# Mutating a nanobody against a Methanosarcina low-complexity protein

The target is a low-complexity protein from Methanosarcina, possibly just one domain of it. The binder, a 121-residue nanobody, sits on a stretch of loops where leucines alternate with glycines and polar residues.

Target sequence: MDKEKGCGMFTIKESNLNEGYFEGTNLKGLNLPGAELMEVNLEGTNLKGANLKGANLKGANLEGANLERADLSWAILRGANLEATNLIKANLKKANLKKADLFMANLEGANLKETHFLSFNQFSKVKTLYDAKLDEEFLTLLKGKYPCLFRSLEQQFLEHQNNLLL

Starting nanobody: QVQLQESGGGLVQPGGSLRLSCAASGRINSNDLSSWFRQAPGKEREFVAVAIWSTGKTFYADSVQGRFTVSRDDAKNTVYLQMNSLKPEDTAVYYCAILRLSRRSPAYAYWGQGTQVTVSS

This is the structural model for those sequences.
């Protein structure tokens, strides 16, 4: 299925998008700047709009969490599990993503300027980088190596369907 | 597990003060976080305050910063929200929550049933 530079995977575990206000996994809008959350299990939590600026999330489990529009600027996410995480329009400016697992993470519209990561290959298996904000040097390199990640999910899906028809 | 009951709400004039209590009927772990949220009629629930007891740090929504203070009494297993200089826009049902974090289990929040605060001229 993945016939182009590391993209084309559309069947994955979905992020938690539950917006119920009184469920135990709903932490929408939580304000914890600078919090010490090393290795904490936040799998599947709804953290939409949360303030986690500068939080220490080293090694935290955020698999399937909803971090849409969350502020993670300056956060330490070294070694964090961000598999299938919803990061749509999240602010990751100056976050430390070294060794983070971004498999099928949705980074649509995310602010990734000045992020720290080991190499651009760390982004090869994300769900999308459509509309993401990156430093120009890395944007050019990533578009060159993984161009399909910068097309909308609708465009990626249509290209996937066309490839299956060949 | 943890049951929470808010109290101390009521009717107050603008500029007045109230202290909300959140009594817990189960074990509160030292690494739990205490938080307050509120919900006005027709609006989404919004964050008010959080206390990180392991570090002593507290954080507040911009709309209440400088007017509201979170505190606790460990002997009574109770968290407080002191609300000063109340405004009509503070009118809402106030909910306390205990956020339990661990390395093993996914995070979970225990919610109270809420207490009404009404600020009217």
């Amino acid at each position: 299925m993945d016939k182009e530079k590391g993209c084309g995977m559309f069947t994955i575990k979905e992020s938690n998008l539950n917006e119920g206000y009184f469920e135990g996994t709903n932490l929408k809008g939580l304000n914890l700047p600078g919090a010490e959350l090393m290795e904490v299990n936040l799998e599947g939590t709804n953290l939409k709009g949360a303030n986690l600026k500068g939080a220490n999330l080293k090694g935290a489990n955020l698999e399937g969490a909803n971090l849409e529009r969350a502020d993670l600027s300056w956060a330490i996410l070294r070694g964090a599990n961000l598999e299938a995480t919803n990061l749509i329009k999240a602010n990751l400016k100056k976050a430390n993503l070294k060794k983070a697992d971004l498999f099928m993470a949705n980074l649509e519209g995310a602010n990734l300027k000045e992020t720290h990561f080991l190499s651009f290959n760390q982004f090869s298996k994300v769900k999308t980088l459509y509309d993401a904000k990156l430093d120009e040097e890395f944007l050019t390199l990533l578009k060159g190596k993984y161009p399909c990640l910068f097309r909308s999910l609708e465009q990626q899906f249509l290209e996937h369907q066309n490839n299956l028809l060949l | 597990q943890v049951q929470l009951q808010e109290s101390g709400g009521g009717l107050v004039q603008p500029g007045g003060s109230l202290r909300l209590s959140c009594a817990a009927s189960g074990r509160i772990n030292s690494n739990d976080l205490s938080s307050w949220f509120r919900q006005a009629p027709g609006k989404e629930r919004e964050f008010v305050a959080v206390a990180i007891w392991s570090t002593g740090k507290t954080f507040y929504a911009d709309s209440v910063q400088g007017r509201f203070t979170v505190s606790r009494d460990d002997a009574k297993n109770t968290v407080y929200l002191q609300m000063n200089s109340l405004k009509p826009e503070d009118t809402a049902v106030y909910y306390c929550a205990i956020l339990r974090l661990s390395r093993r289990s996914p995070a979970y929040a225990y919610w109270g049933q809420g207490t009404q605060v009404t600020v009217s001229s």

Nothing here comes from an assay: all structures and outcomes are computed. Numbering is sequential along each chain, not by an antibody scheme.

The site runs roughly from target T25 to T45. Initially, the nanobody's CDR1 and CDR2 meet target L32 and P33, while CDR3 reaches from G24 to N41. Each variant is compared with the template, the best design so far. Mutations are always in the nanobody.

## I52→L and L101→F

With I52→L in CDR2 and L101→F in CDR3, predicted affinity decreases sharply. In the template, I52 rests on target L32 and L101 on target V40, but the variant has no reliable pose. Both replacements remain hydrophobic, so shape may be the problem at either position.

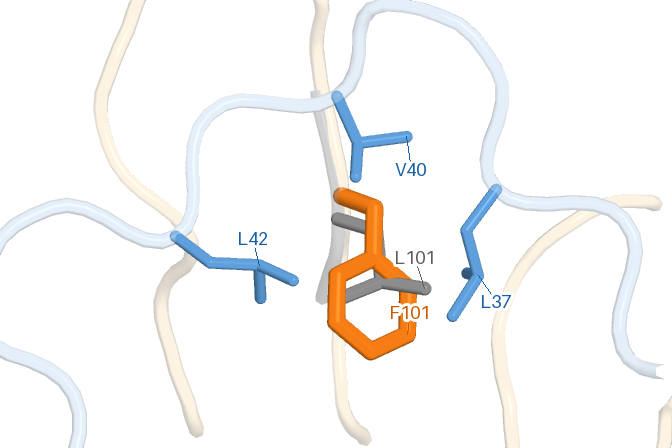
L101→F near target L37, V40 and L42, with the old side chain in gray, the new one in orange and target residues in blue. Only one of the repeated predictions is pictured each time, with dashes for its possible hydrogen bonds; some don't hold up in repeat predictions, and the text doesn't count them.

## L33→R and L99→R

Combining L33→R in CDR1 with L99→R in CDR3 gives a variant expected to be a much weaker binder. L33 normally touches target L32, and L99 lies against target L27 and L30. The complex is no longer modelled confidently, plausibly because leucines offer nothing to offset a buried charge.

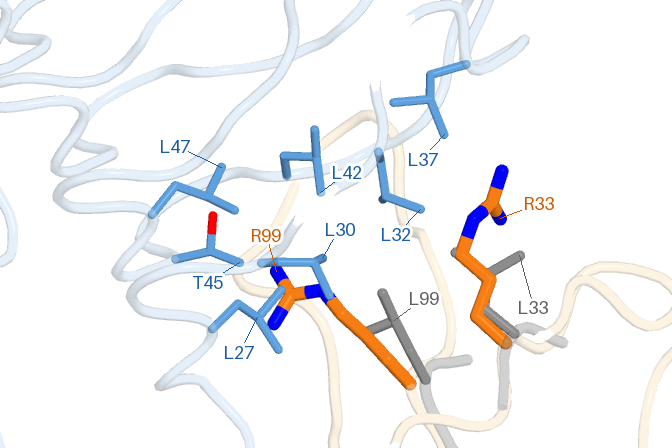
L33→R and L99→R, laid onto the template's pose near target L27, L30 and L32.

## F59→L and L99→Q

For F59→L in CDR2 plus L99→Q, computed binding goes down steeply. No dependable pose emerges. The first mutation removes the ring covering target P33, and the second brings a polar amide to target L27 and L30. Either could spoil hydrophobic packing.

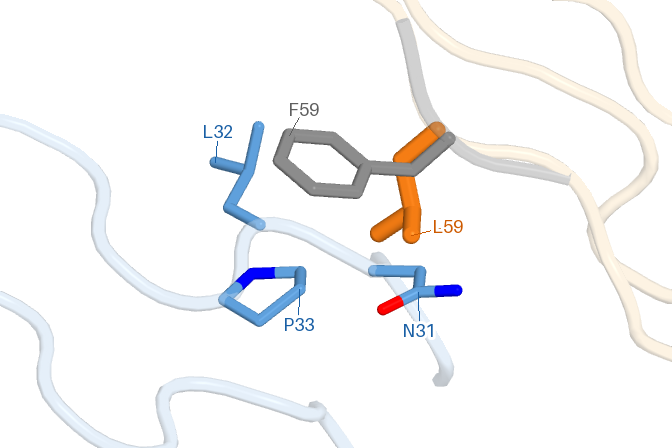
F59→L, laid onto the template's pose near target N31, L32 and P33.

## S102→V and S105→N

The CDR3 pair S102→V and S105→N is predicted to bind far worse. S102 forms a backbone-to-backbone hydrogen bond with target N41, which S105 only brushes. The variant's placement is uncertain. Valine has the same backbone groups as serine, but its branching might alter the loop's shape.

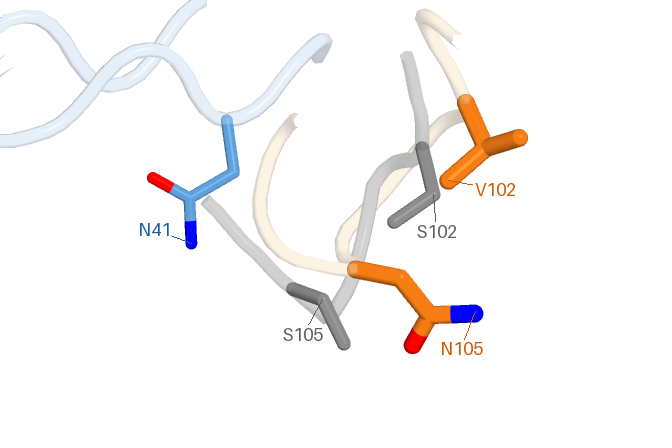
S102→V and S105→N near target N41.

## R103→Y and P106→L

Predicted affinity decreases greatly with R103→Y and P106→L in CDR3. Binder R103 makes a salt bridge with target E39, and P106 leans on target N41. Tyrosine lacks the charge and leucine lacks proline's rigidity, so either might explain why no convincing complex appears.

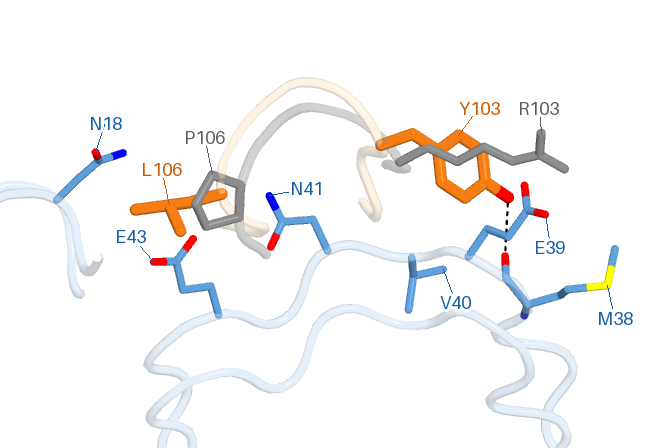
R103→Y and P106→L near target M38, E39 and N41.

## L99→F and S102→Q

With L99→F and S102→Q, the nanobody is expected to be a far weaker binder. Its pose is unresolved. Phenylalanine may be too bulky against target L27 and L30, or the longer glutamine may disturb the backbone pairing with target N41.

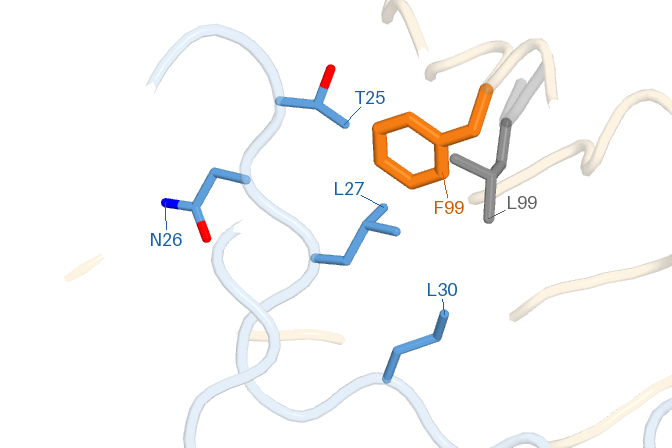
L99→F near target T25, L27 and L30.

## R103→N and A107→E

Computed binding goes down a long way when R103→N accompanies A107→E in CDR3. The variant cannot be placed with confidence. Asparagine cannot replace the salt bridge to target E39, and glutamate adds bulk and charge where the backbone of A107 pairs with that of target N41.

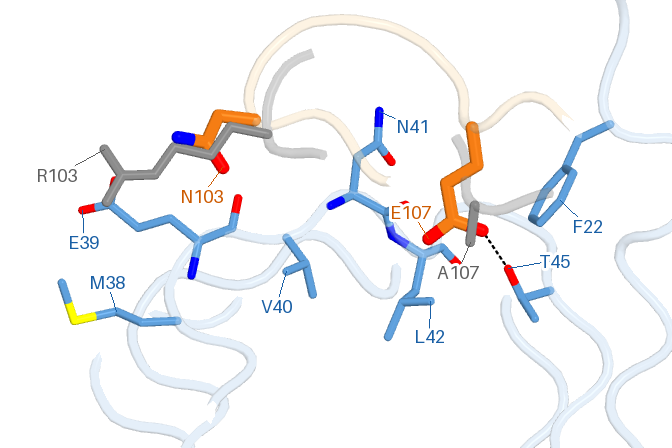
R103→N and A107→E near target E39, N41 and L42.

## R104→T and Y108→E

After R104→T and Y108→E in CDR3, predicted affinity is essentially unchanged, and the template stays. T104 keeps the hydrogen bond to target N41, which comes from the binder's backbone and needs no arginine. Y108 lay on target G24, whereas E108 only grazes T25. Binder F59 gains contact with target L32 as P106 loses it with N41. Neither original side chain appears essential.

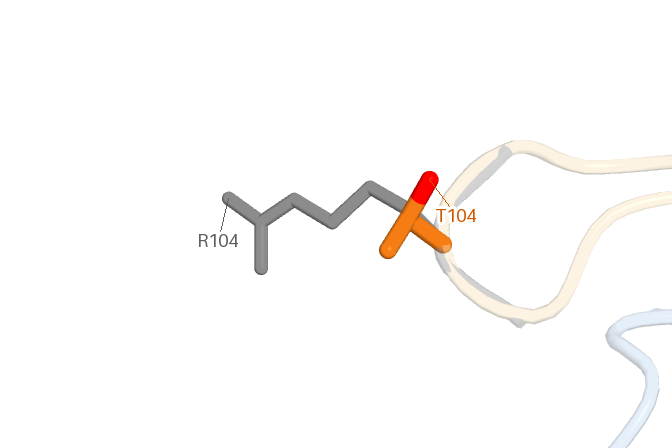
R104→T, with no target residue close enough to draw.

## R103→N and P106→Y

The variant carrying R103→N and P106→Y is predicted to bind worse. Y106 reaches target Y21 as well as N41, but N103 merely skims target M38, E39 and V40. The salt bridge is gone, as is the backbone bond from binder R104 to N41. A pose survives here with R103→N, hinting that A107→E contributed to the earlier, larger drop.

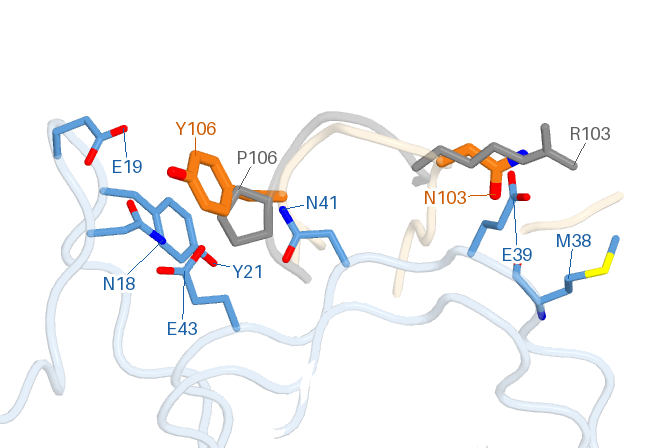
R103→N and P106→Y near target Y21, E39 and N41.

## S105→R and A107→D

S105→R with A107→D is expected to make a much weaker binder. No trustworthy pose is found. Both mutations put charges in place of small residues beside target N41, and aspartate may be hard to accommodate where binder A107 pairs closely with the target's backbone.

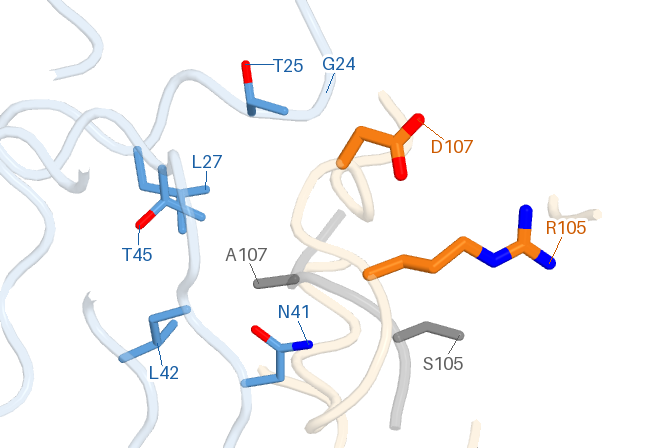
S105→R and A107→D, laid onto the template's pose near target T25, N41 and L42.

## S102→T and A109→I

For the CDR3 mutations S102→T and A109→I, predicted affinity decreases heavily. The binding geometry becomes uncertain. The original residues pair with the target's backbone, S102 at N41 and A109 at G24, which it also lies against. Larger, branched side chains may hinder such close approaches.

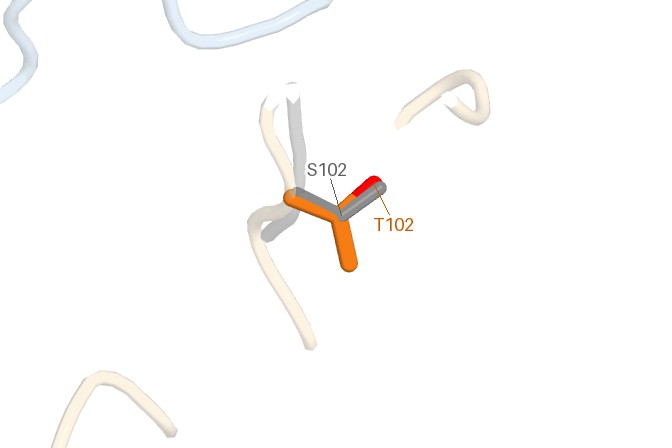
S102→T, with no target residue near enough to show.

## T55→Q and Y108→F

With T55→Q in CDR2 and Y108→F, computed binding goes up, and this variant becomes the template. T55 had no steady contact, but the longer Q55 lies on target E36 and hydrogen-bonds to its backbone. Binder K57 gains a bond to the backbone of target G34, and F59 adds contact with L32. F108 touches target G24 less than tyrosine did, so CDR2 is the likelier source of the gain, though the mutations are not tested separately.

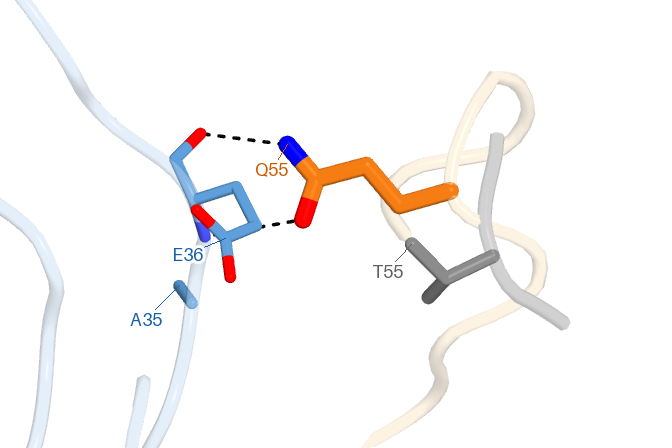
T55→Q near target A35 and E36.

## V50→D and A107→H

Adding V50→D in CDR2 and A107→H gives a variant predicted to bind much worse. V50 covered target L30 and L32, while D50 keeps only L30 and sets a charge against it. H107 hydrogen-bonds to target T25 and T45, but the backbone bonds from binder positions 104 and 107 to N41 disappear. New contacts elsewhere, including binder L33 on target L30, apparently do not compensate.

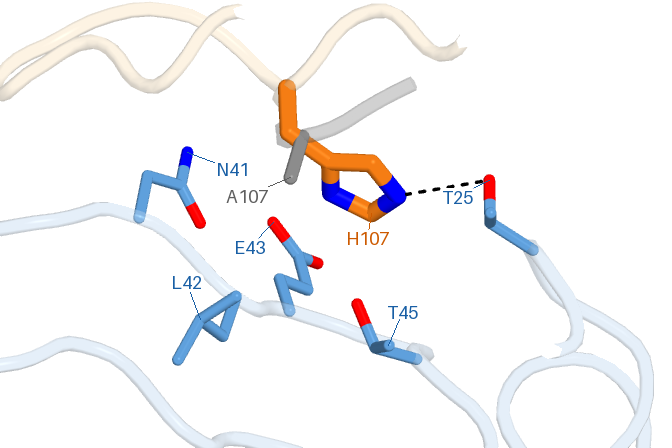
A107→H near target T25, N41 and T45.

## L99→I and S105→A

Predicted affinity increases with L99→I and S105→A, and both carry into the new template. L99 was by now touching only target L27, whereas I99 reaches L30 too. Like serine, A105 hardly meets target N41. Binder F108 settles onto target G24, although F37, F47 and V50 lose contact with target L27, G29 and L30, respectively. Isoleucine may fit the leucine patch better, but alanine could also contribute.

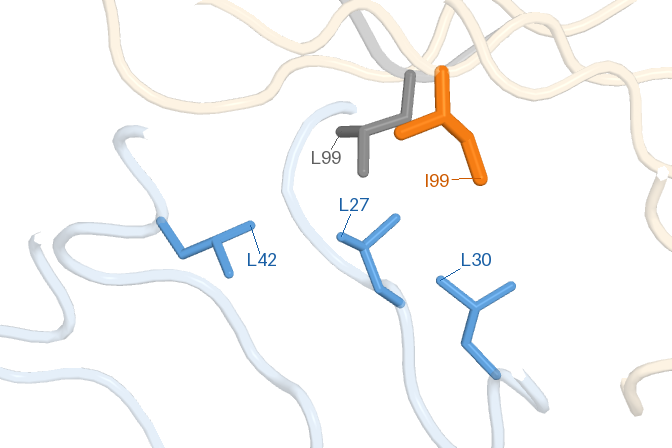
L99→I near target L27, L30 and L42.

## P106→N and A107→Q

With P106→N and A107→Q, computed binding goes down substantially. N106 touches target F22 and hydrogen-bonds to N41, while Q107 contacts target L42 and bonds to E43 and T45. However, the backbone pairings of binder 107 with N41 and 109 with G24 are lost, as is the contact of I99 with target L30. The new polar contacts seem to come at the cost of CDR3's original seating.

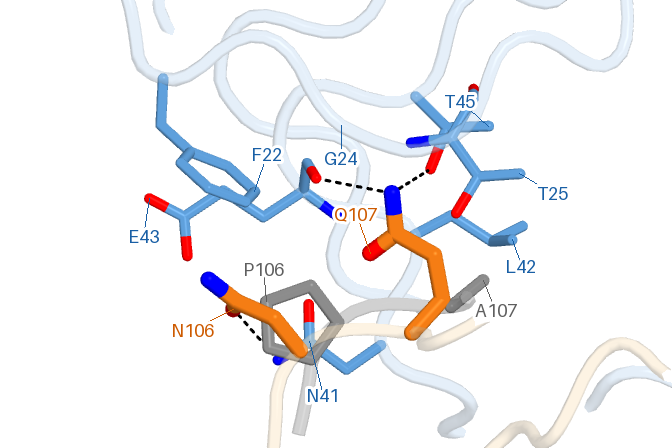
P106→N and A107→Q near target F22, N41, E43 and T45.

## I28→T and F108→Q

The variant with I28→T in CDR1 and F108→Q is expected to be a stronger binder and becomes the template. Position 28 has no steady target contact before or after. Q108 gives up the ring's contact with target G24 and just brushes T25, and A109 loses its bond to G24. In exchange, the backbone of binder A107 bonds to T25, while F47 and V50 regain target G29 and L30. The loop may sit better, but the contacts do not reveal which mutation helps.

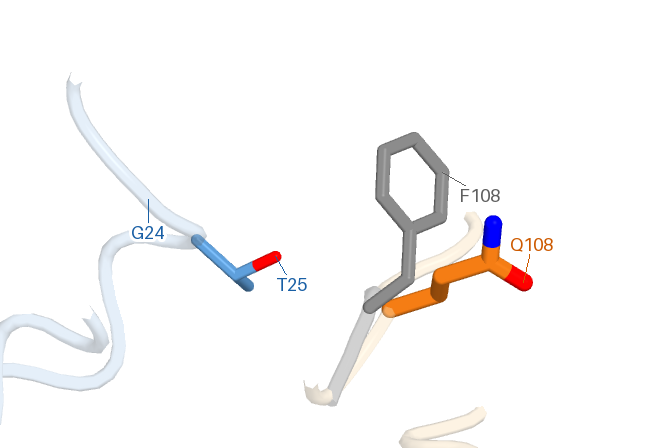
F108→Q near target G24 and T25.

## The best design

This last template is the best overall and is predicted to bind far better than the starting nanobody, with a confidently modelled interface. It carries I28→T, T55→Q, L99→I, S105→A and Y108→Q.

Final nanobody: QVQLQESGGGLVQPGGSLRLSCAASGRTNSNDLSSWFRQAPGKEREFVAVAIWSQGKTFYADSVQGRFTVSRDDAKNTVYLQMNSLKPEDTAVYYCAIIRLSRRAPAQAYWGQGTQVTVSS

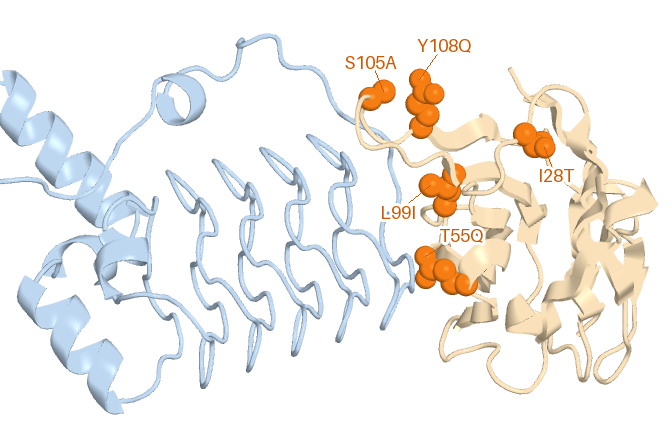
The final complex, with the target in pale blue, the nanobody in pale orange and side chains that differ from the start as orange spheres.

## What this target wants from a binder

The predictions favor hydrophobic cover for the target's L27-to-P33 stretch: a medium aliphatic residue such as isoleucine at binder position 99, supported by L33, F47, V50, I52 and F59. At the polar edges, they favor Q55 and K57 reaching the backbone of target E36 and G34, and salt bridges from binder R103 to E39 and binder E44 to K28.

They also favor a CDR3 that holds target N41 through backbone hydrogen bonds from positions 102, 104 and 107, with small residues at 102 and 107 and proline at 106. Position 108 needs no aromatic ring, and 104 tolerates threonine.

The changes to avoid appear to be charges against the target's leucines, extra bulk at binder 102 or 107, and loss of the positive charge at 103. Because mutations come in pairs, each of these preferences is an inference.